Single edits to a nanobody designed against the growth inhibitor PemK

Target, growth inhibitor PemK from the Parcubacteria group: MRKAVNVPNEQDFAMWNNQKINIHSHITRNFYKVREIRWCALGVNIRYEQNGKGGTHQRPVIIFRGFSKEVCWILPLTTSIKKNPYHKLIGVVEGKVSYVILSQIRLIDTKRLNTKIGIISEDMFNEIRKAIRDLI

Starting nanobody, numbered sequentially along the chain rather than by an antibody scheme: QVKLEESGGGLVQAGRSLRLSCAASEHSSDILAMGWFRQAPGKERESVAVINLNIPSTSYADSVKGRFTISRDNAKKTLYLQMNSLKPEDTAVYYCAALYRYSDDWSSWGQGTQVTVSS

Here is the predicted structure of the unmutated complex.
């Protein structure tokens, strides 16, 4: 089975580069909080690294750890049904059964953060924290 | 897993309302979300409305937005679906289900309750 439809091409990279320049130069930061689920401009990345979806190259993420107004760690979400020991079910996000991808924790500049989708419960967040801790 | 039982279905005229109930046999802290689904004859089962228990949010199929409301009474362990402005295309067997934290998919399906909307 070919998987070419999910692999970014040169045009996808070029479009993302233009969007990235705009985020870098023009986007104004909004306040964020840990445990928020936010749309995030993850962009177009390399191979198995998580990409944003669609023309805006965005994907829901959980804000895992804040360091400053400018920098935080996030965990991307996926709706993939493929079994993976690093995927943890968190509920329904944007109408789809969703998992957090523990293995793809990432630093971002908070200019990448967009609309708030919701906030994960403290109990679920503590489970995620434990799961991340267990990976170290 | 809890046992879920739907009720409140029946025959109604288009434009009228019904309220469906889904009673749970017990509480479970392992449930992340509950949902209403429906299946019309010859069609696939589809999601109608979902309420998260660990993310304060609800979601609806486009075809029912503004007409249906999902809610839950935690004390009674009961999930509701208020269906207003019913249309003939809402005719289906309605099911409730739970999404558990250790599951890959919806489960604890009830046996269903028939809703028939006449012109």
């Amino acid at each position: 089975m070919r998987k070419a439809v999910n692999v970014p091409n040169e045009q996808d990279f070029a479009m993302w580069n233009n969007q990235k320049i705009n985020i870098h130069s023009h986007i104004t930061r909004n306040f964020y909080k840990v445990r928020e689920i936010r749309w995030c401009a993850l962009g177009v990345n390399i191979r198995y690294e998580q990409n944003g979806k669609g023309g805006t190259h965005q994907r829901p993420v959980i804000i895992f750890r804040g360091f400053s107004k400018e920098v935080c760690w996030i965990l991307p979400l996926t709706t993939s049904i493929k079994k993976n020991p690093y995927h943890k079910l968190i509920g329904v996000v944007e109408g789809k059964v969703s998992y957090v991808i523990l293995s793809q924790i990432r630093l971002i500049d908070t200019k990448r953060l967009n609309t708030k989708i919701g906030i994960i419960s403290e109990d679920m967040f503590n489970e995620i924290r434990k799961a991340i801790r267990d990976l170290i | 897993q809890v046992k879920l039982e739907e009720s409140g279905g029946g025959l109604v005229q288009a434009g009228r309302s019904l309220r469906l109930s889904c009673a749970a046999s017990e509480h479970s802290s392992d449930i992340l979300a509950m949902g209403w689904f429906r299946q019309a004859p010859g069609k696939e089962r589809e999601s109608v409305a979902v309420i998260n228990l660990n993310i304060p949010s609800t979601s609806y199929a486009d075809s029912v937005k503004g007409r249906f409301t999902i809610s839950r009474d935690n004390a009674k362990k009961t999930l509701y679906l208020q269906m207003n402005s019913l249309k003939p295309e809402d005719t289906a067997v309605y099911y409730c289900a739970a999404l558990y934290r250790y599951s890959d998919d919806w489960s604890s399906w009830g046996q269903g309750t028939q809703v028939t909307v006449s012109s």

All structures were computed, and every statement about binding is a prediction drawn from them, not a measurement.

1. The first edit, L32V, was made in the starting design, which served as the initial parent. In CDR1, L32 lay against target residues L89, I90, G91 and M124. Predicted binding was weaker, and the parent was kept. V32 reached only L89. Valine is also hydrophobic but is a carbon shorter, which probably left it unable to span this patch.

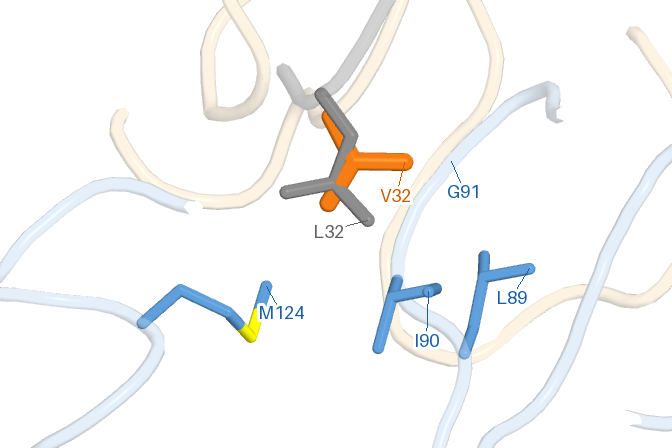
L32V beside target L89, I90, G91 and M124, with the old side chain in gray, the new one in orange and target residues in blue. These views use one predicted model apiece and draw its polar contacts as dashes; some don't hold up in repeat predictions, and the text doesn't count them.

2. A33I enlarged the next CDR1 residue, an alanine that only grazed target V92. The edit was predicted to impair binding severely and was discarded. The mutant could not be placed reliably on the target. Slight contact need not mean spare room, and a branched side chain may have crowded either V92 or the nanobody's own loops.

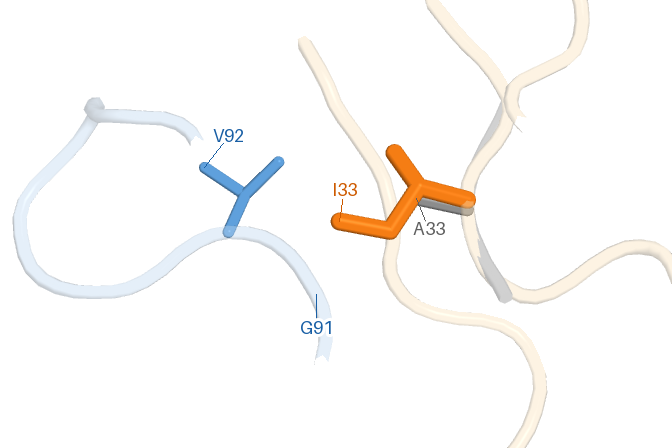
A33I, overlaid on the parent's pose, near target G91 and V92.

3. R101S replaced the CDR3 arginine that formed a salt bridge with E127, on a target helix. This was predicted to be harmful, so R101 stayed. S101 merely brushed target L89. Serine has neither the length nor the charge to pair with the glutamate, and loss of that pairing was the likely cost.

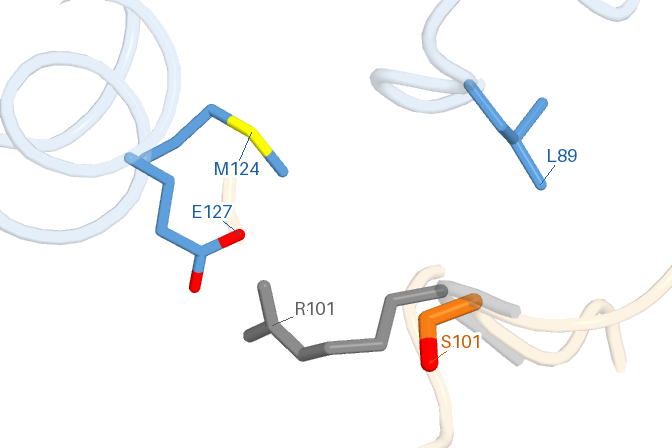
R101S with target L89, M124 and E127.

4. D105E lengthened an acidic CDR3 residue that had no lasting contact with the target. Predicted binding was stronger, and the mutant became the parent. E105 made no lasting contact either. Elsewhere, binder D104 came to rest on target Y99, while binder L32 lost target M124 and binder L99 lost target L89. The loop may have settled differently, but these mixed changes did not clearly explain the gain.

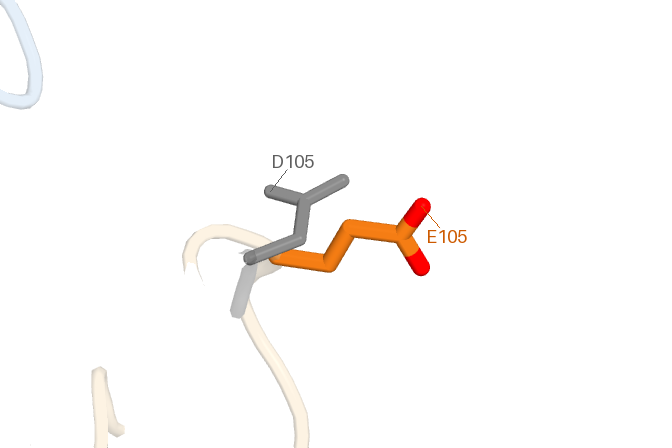
D105E, with no target residue close enough to be drawn.

5. N54Y altered a CDR2 residue that shared a backbone hydrogen bond with target S121 and, in the current parent, leaned on target M124. The edit was predicted to improve binding and was carried forward alongside D105E. Y54 kept both interactions. The backbone bond does not need a particular side chain, so the benefit may have come from an aromatic ring covering the nonpolar methionine better than a small amide.

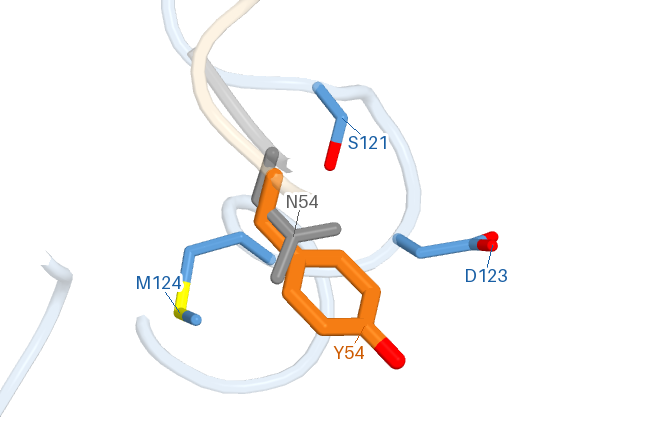
N54Y next to target S121, D123 and M124.

6. R101P revisited the CDR3 arginine, which paired with target E127 and also lay near the like charge of target K88. Predicted binding was much weaker, and the edit was dropped. P101 made only a glancing contact with target L89, and binder L32 lost its contact with target G91. As with serine, losing the salt bridge appeared to outweigh any relief of repulsion from K88. Proline's constrained backbone may also have distorted the loop.

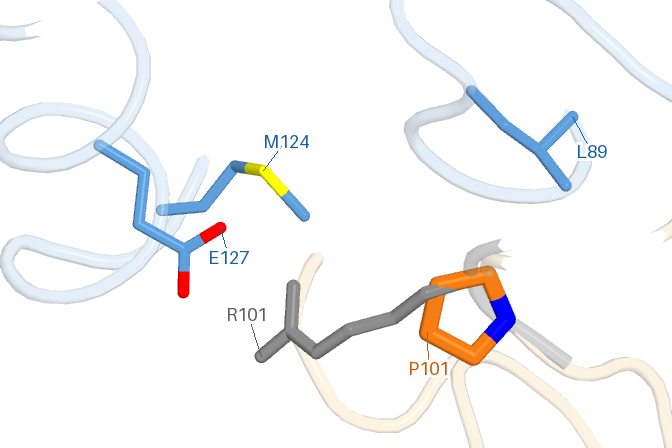
R101P with target L89, M124 and E127.

7. P56D exchanged a CDR2 proline that rested on I119, in a target strand. The mutant was predicted to bind much more strongly and became the parent, now carrying N54Y/P56D/D105E. D56 lay against target G118 and I119 and hydrogen-bonded to the I119 backbone through both its own backbone and its side chain. Proline has no backbone NH and no polar side-chain group, so the replacement probably let CDR2 satisfy exposed backbone groups along this strand.

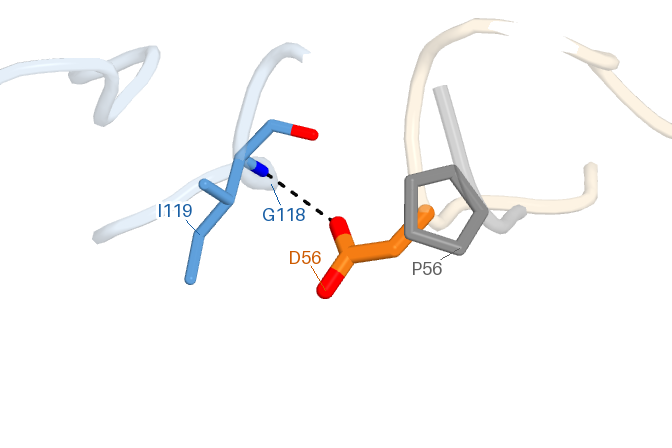
P56D alongside target G118 and I119.

8. L32T put a small polar residue in place of the CDR1 leucine that covered target L89, I90 and G91. It was predicted to be very harmful and was not kept. No dependable binding pose emerged. Threonine is shaped like the valine tried in an earlier parent but carries a hydroxyl, so it probably combined short reach with a poor match to the nonpolar surface.

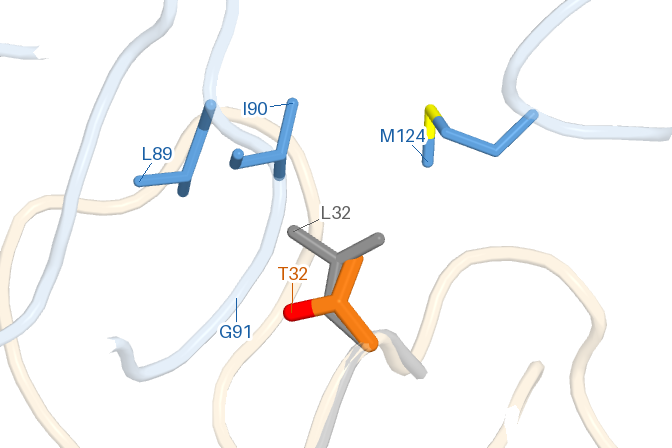
L32T, overlaid on the parent's pose, with target L89, I90, G91 and M124.

9. Y54D replaced the CDR2 tyrosine that sat on target M124 and made a backbone hydrogen bond with target S121. Predicted binding was far weaker, and Y54 was retained. The modelled complex had no reliable arrangement. Asparagine, similar in size to aspartate, had supported a pose here, so charge seemed a likelier cause than size. A carboxylate would be poorly suited to a site against M124 and near the acidic target D123.

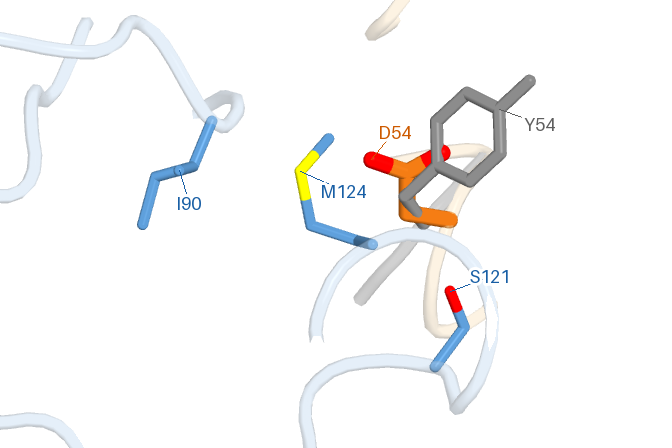
Y54D, overlaid on the parent's pose, near target I90, S121 and M124.

10. S59L changed a CDR2 serine that skimmed target V92 and G95. The edit was predicted to impair binding, leaving the parent in place. L59 made firmer contact with V92, and binder D104 gained a contact with target L89. These additions did not explain the decline, although a purely nonpolar side chain may have been a poor neighbour for the polar backbone around G95.

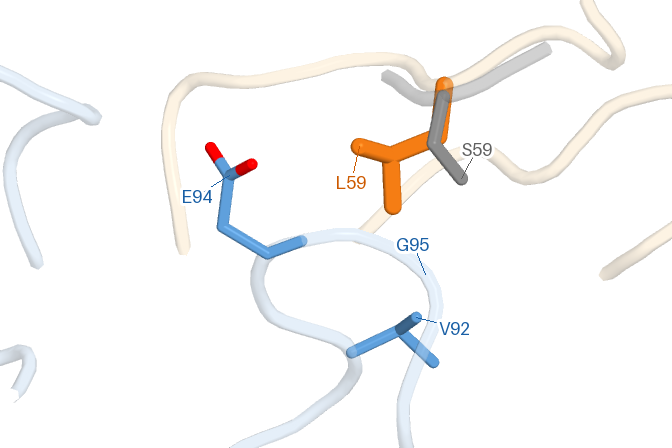
S59L facing target V92, E94 and G95.

11. D104Y substituted the CDR3 aspartate that touched target I81 and Y99 and formed a hydrogen bond with the latter. Predicted binding was essentially unchanged, and the parent was kept. Y104 retained contact with I81 but not with Y99. Either the ring compensated for what was lost, or the interaction with Y99 had contributed little.

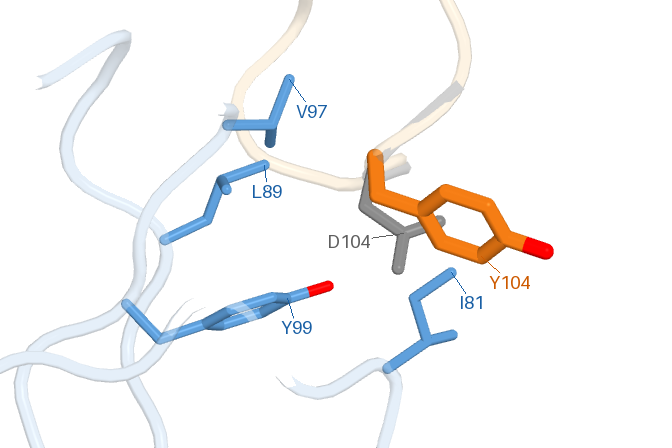
D104Y among target I81, L89, V97 and Y99.

12. W106M replaced the CDR3 tryptophan that lay against target V92. The mutant was predicted to bind more weakly and was set aside. M106 hardly reached V92. Binder D104 also lost its contact and hydrogen bond with target Y99, while binder L99 regained target L89. The broad, rigid indole probably covered the valine and braced CDR3 in a way that a slim, flexible methionine could not.

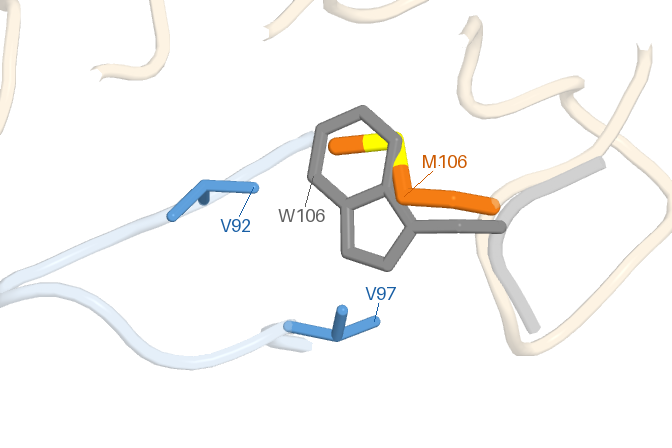
W106M near target V92 and V97.

13. L99M changed the CDR3 leucine seated on target G91 and V97. This edit was predicted to be harmful, and L99 remained. M99 kept V97 but lost G91, and binder W106 lost its contact with target V92. Binder S59 gained a hydrogen bond to the target G95 backbone and binder D104 reached target L89, evidently without making up the difference. Leucine's branched shape may have fitted better over the glycine and supported the nearby tryptophan.

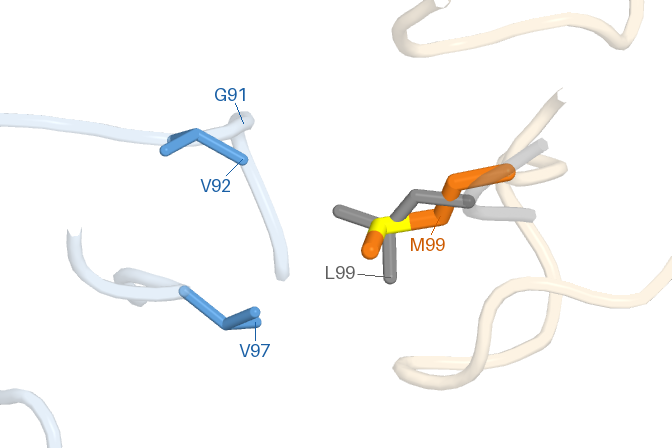
L99M with target G91, V92 and V97.

14. S59Q returned to the CDR2 serine in light contact with target V92 and G95. It was predicted to be harmless but offered no clear gain and was not adopted. Q59 rested on V92 and hydrogen-bonded to the backbone of target E94 and G95. The amide may have suited this polar rim better than leucine, with its new bonds offset by the cost of shedding water and ordering a long side chain.

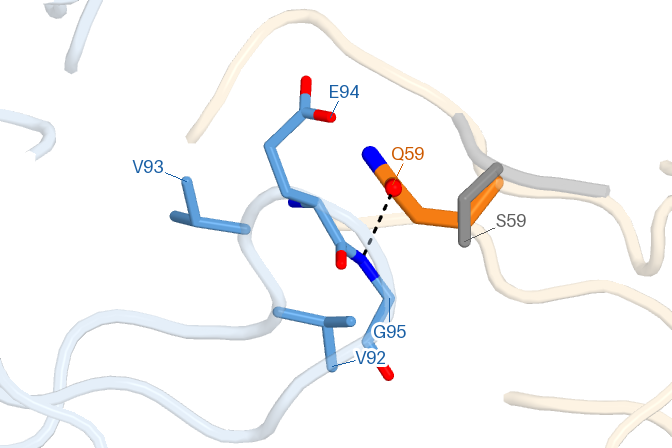
S59Q beside target V92, V93, E94 and G95.

15. N52F replaced the CDR2 asparagine that touched target V92 and hydrogen-bonded to its backbone. Predicted binding was drastically weaker, and the edit was rejected. The mutant had no trustworthy pose. A phenyl ring cannot make that hydrogen bond and was probably too bulky for the site, although this mutant could not separate the two effects.

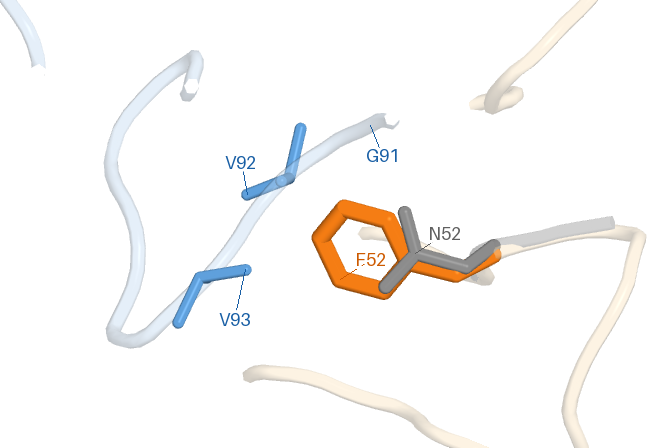
N52F, overlaid on the parent's pose, near target G91, V92 and V93.

16. D104G removed the CDR3 side chain that contacted target I81 and hydrogen-bonded to target Y99. The edit was predicted to be neutral, and the parent stood. G104 only grazed target L89, V97 and Y99. Since glycine had no side chain with which to compensate, the aspartate's contacts appeared dispensable. This also made the contact between D104 and target Y99 a doubtful explanation for the earlier benefit of D105E.

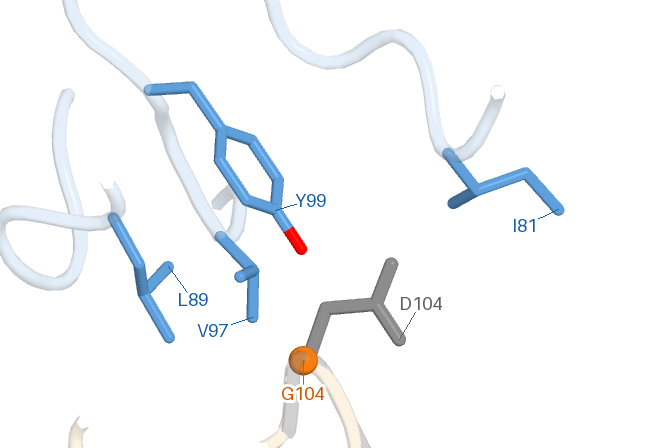
D104G with target I81, L89, V97 and Y99.

17. D104R reversed the charge of the same aspartate, again at its site against target I81 and Y99. Predicted binding stayed about level, so D104 was retained. R104 contacted only I81. With acidic, basic, aromatic and glycine residues all faring alike, the position appeared to be a permissive edge of the interface.

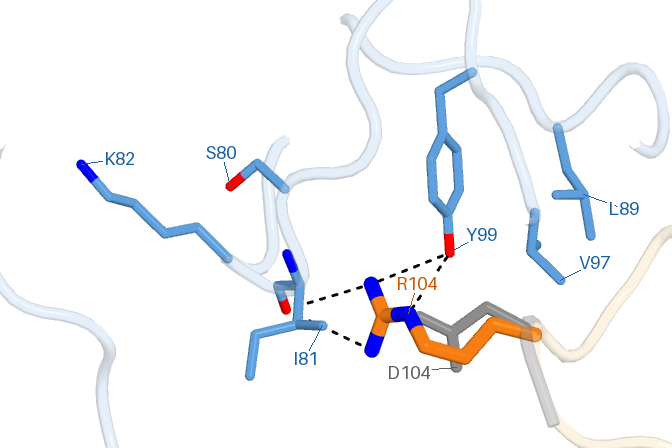
D104R near target I81, K82, L89, V97 and Y99.

18. S59Y placed an aromatic residue where the CDR2 serine lightly touched target V92 and G95. No clear change in binding was predicted, and the edit was not carried forward. Y59 lay against G95. Its tolerance argued against bulk as the problem with leucine. Serine, glutamine and tyrosine each carry a polar group, which may have mattered more here than size.

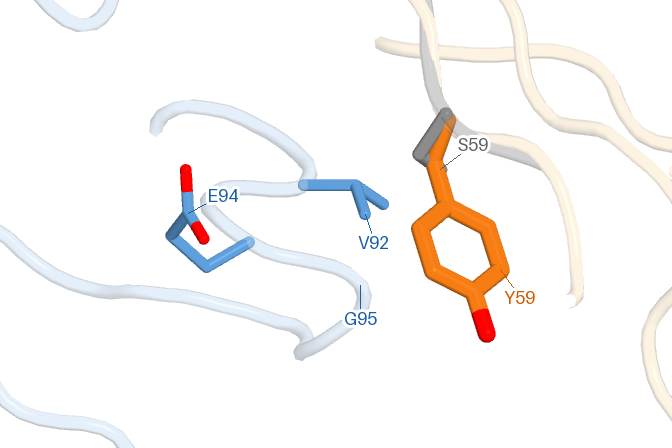
S59Y next to target V92, E94 and G95.

The best design overall was the mutant from step 7, carrying N54Y/P56D/D105E. Its interface was modelled with confidence, and its predicted binding was much stronger than that of the starting nanobody.

Final sequence: QVKLEESGGGLVQAGRSLRLSCAASEHSSDILAMGWFRQAPGKERESVAVINLYIDSTSYADSVKGRFTISRDNAKKTLYLQMNSLKPEDTAVYYCAALYRYSDEWSSWGQGTQVTVSS

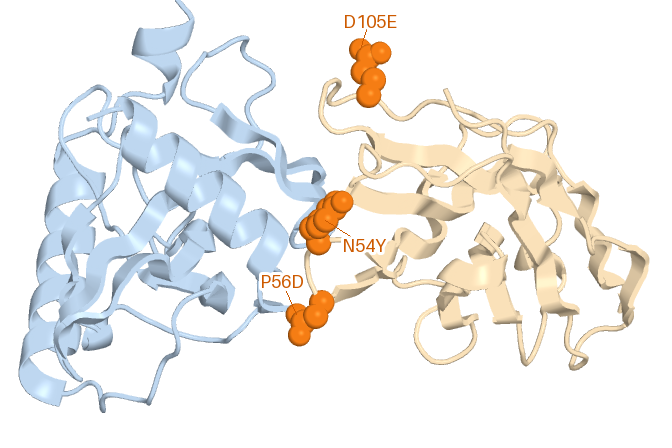
The whole final complex, with the target in pale blue, the nanobody in pale orange and the side chains changed by N54Y/P56D/D105E as orange spheres.

Taken together, the predictions favored closely fitted hydrophobic cover of the target strand from L89 to V92 and of nearby V97. On the binder, this meant leucine at 32 and 99, tryptophan at 106, a small residue at 33, and asparagine at 52 to bond with the target V92 backbone. Binder V50 and I55 also made nonpolar contacts, the former with target V92 and the latter with target I37, I90 and I120, but neither was varied.

Along target G118 to S121, the predictions favored hydrogen bonds to the backbone, with aspartate at binder position 56 giving the largest gain. They also favored tyrosine at 54 over target M124, arginine at 101 opposite target E127 and, for unclear reasons, glutamate at 105. Position 104 accepted every residue tried, and 59 accepted those with a polar group, but neither offered an improvement.

The changes to avoid, on these predictions, were shorter or polar residues at 32, bulk at 33 or 52, negative charge at 54, proline at 56, leucine at 59, methionine at 99 or 106, and loss of the arginine at 101. Additional contacts at the rim were not enough by themselves to strengthen predicted binding.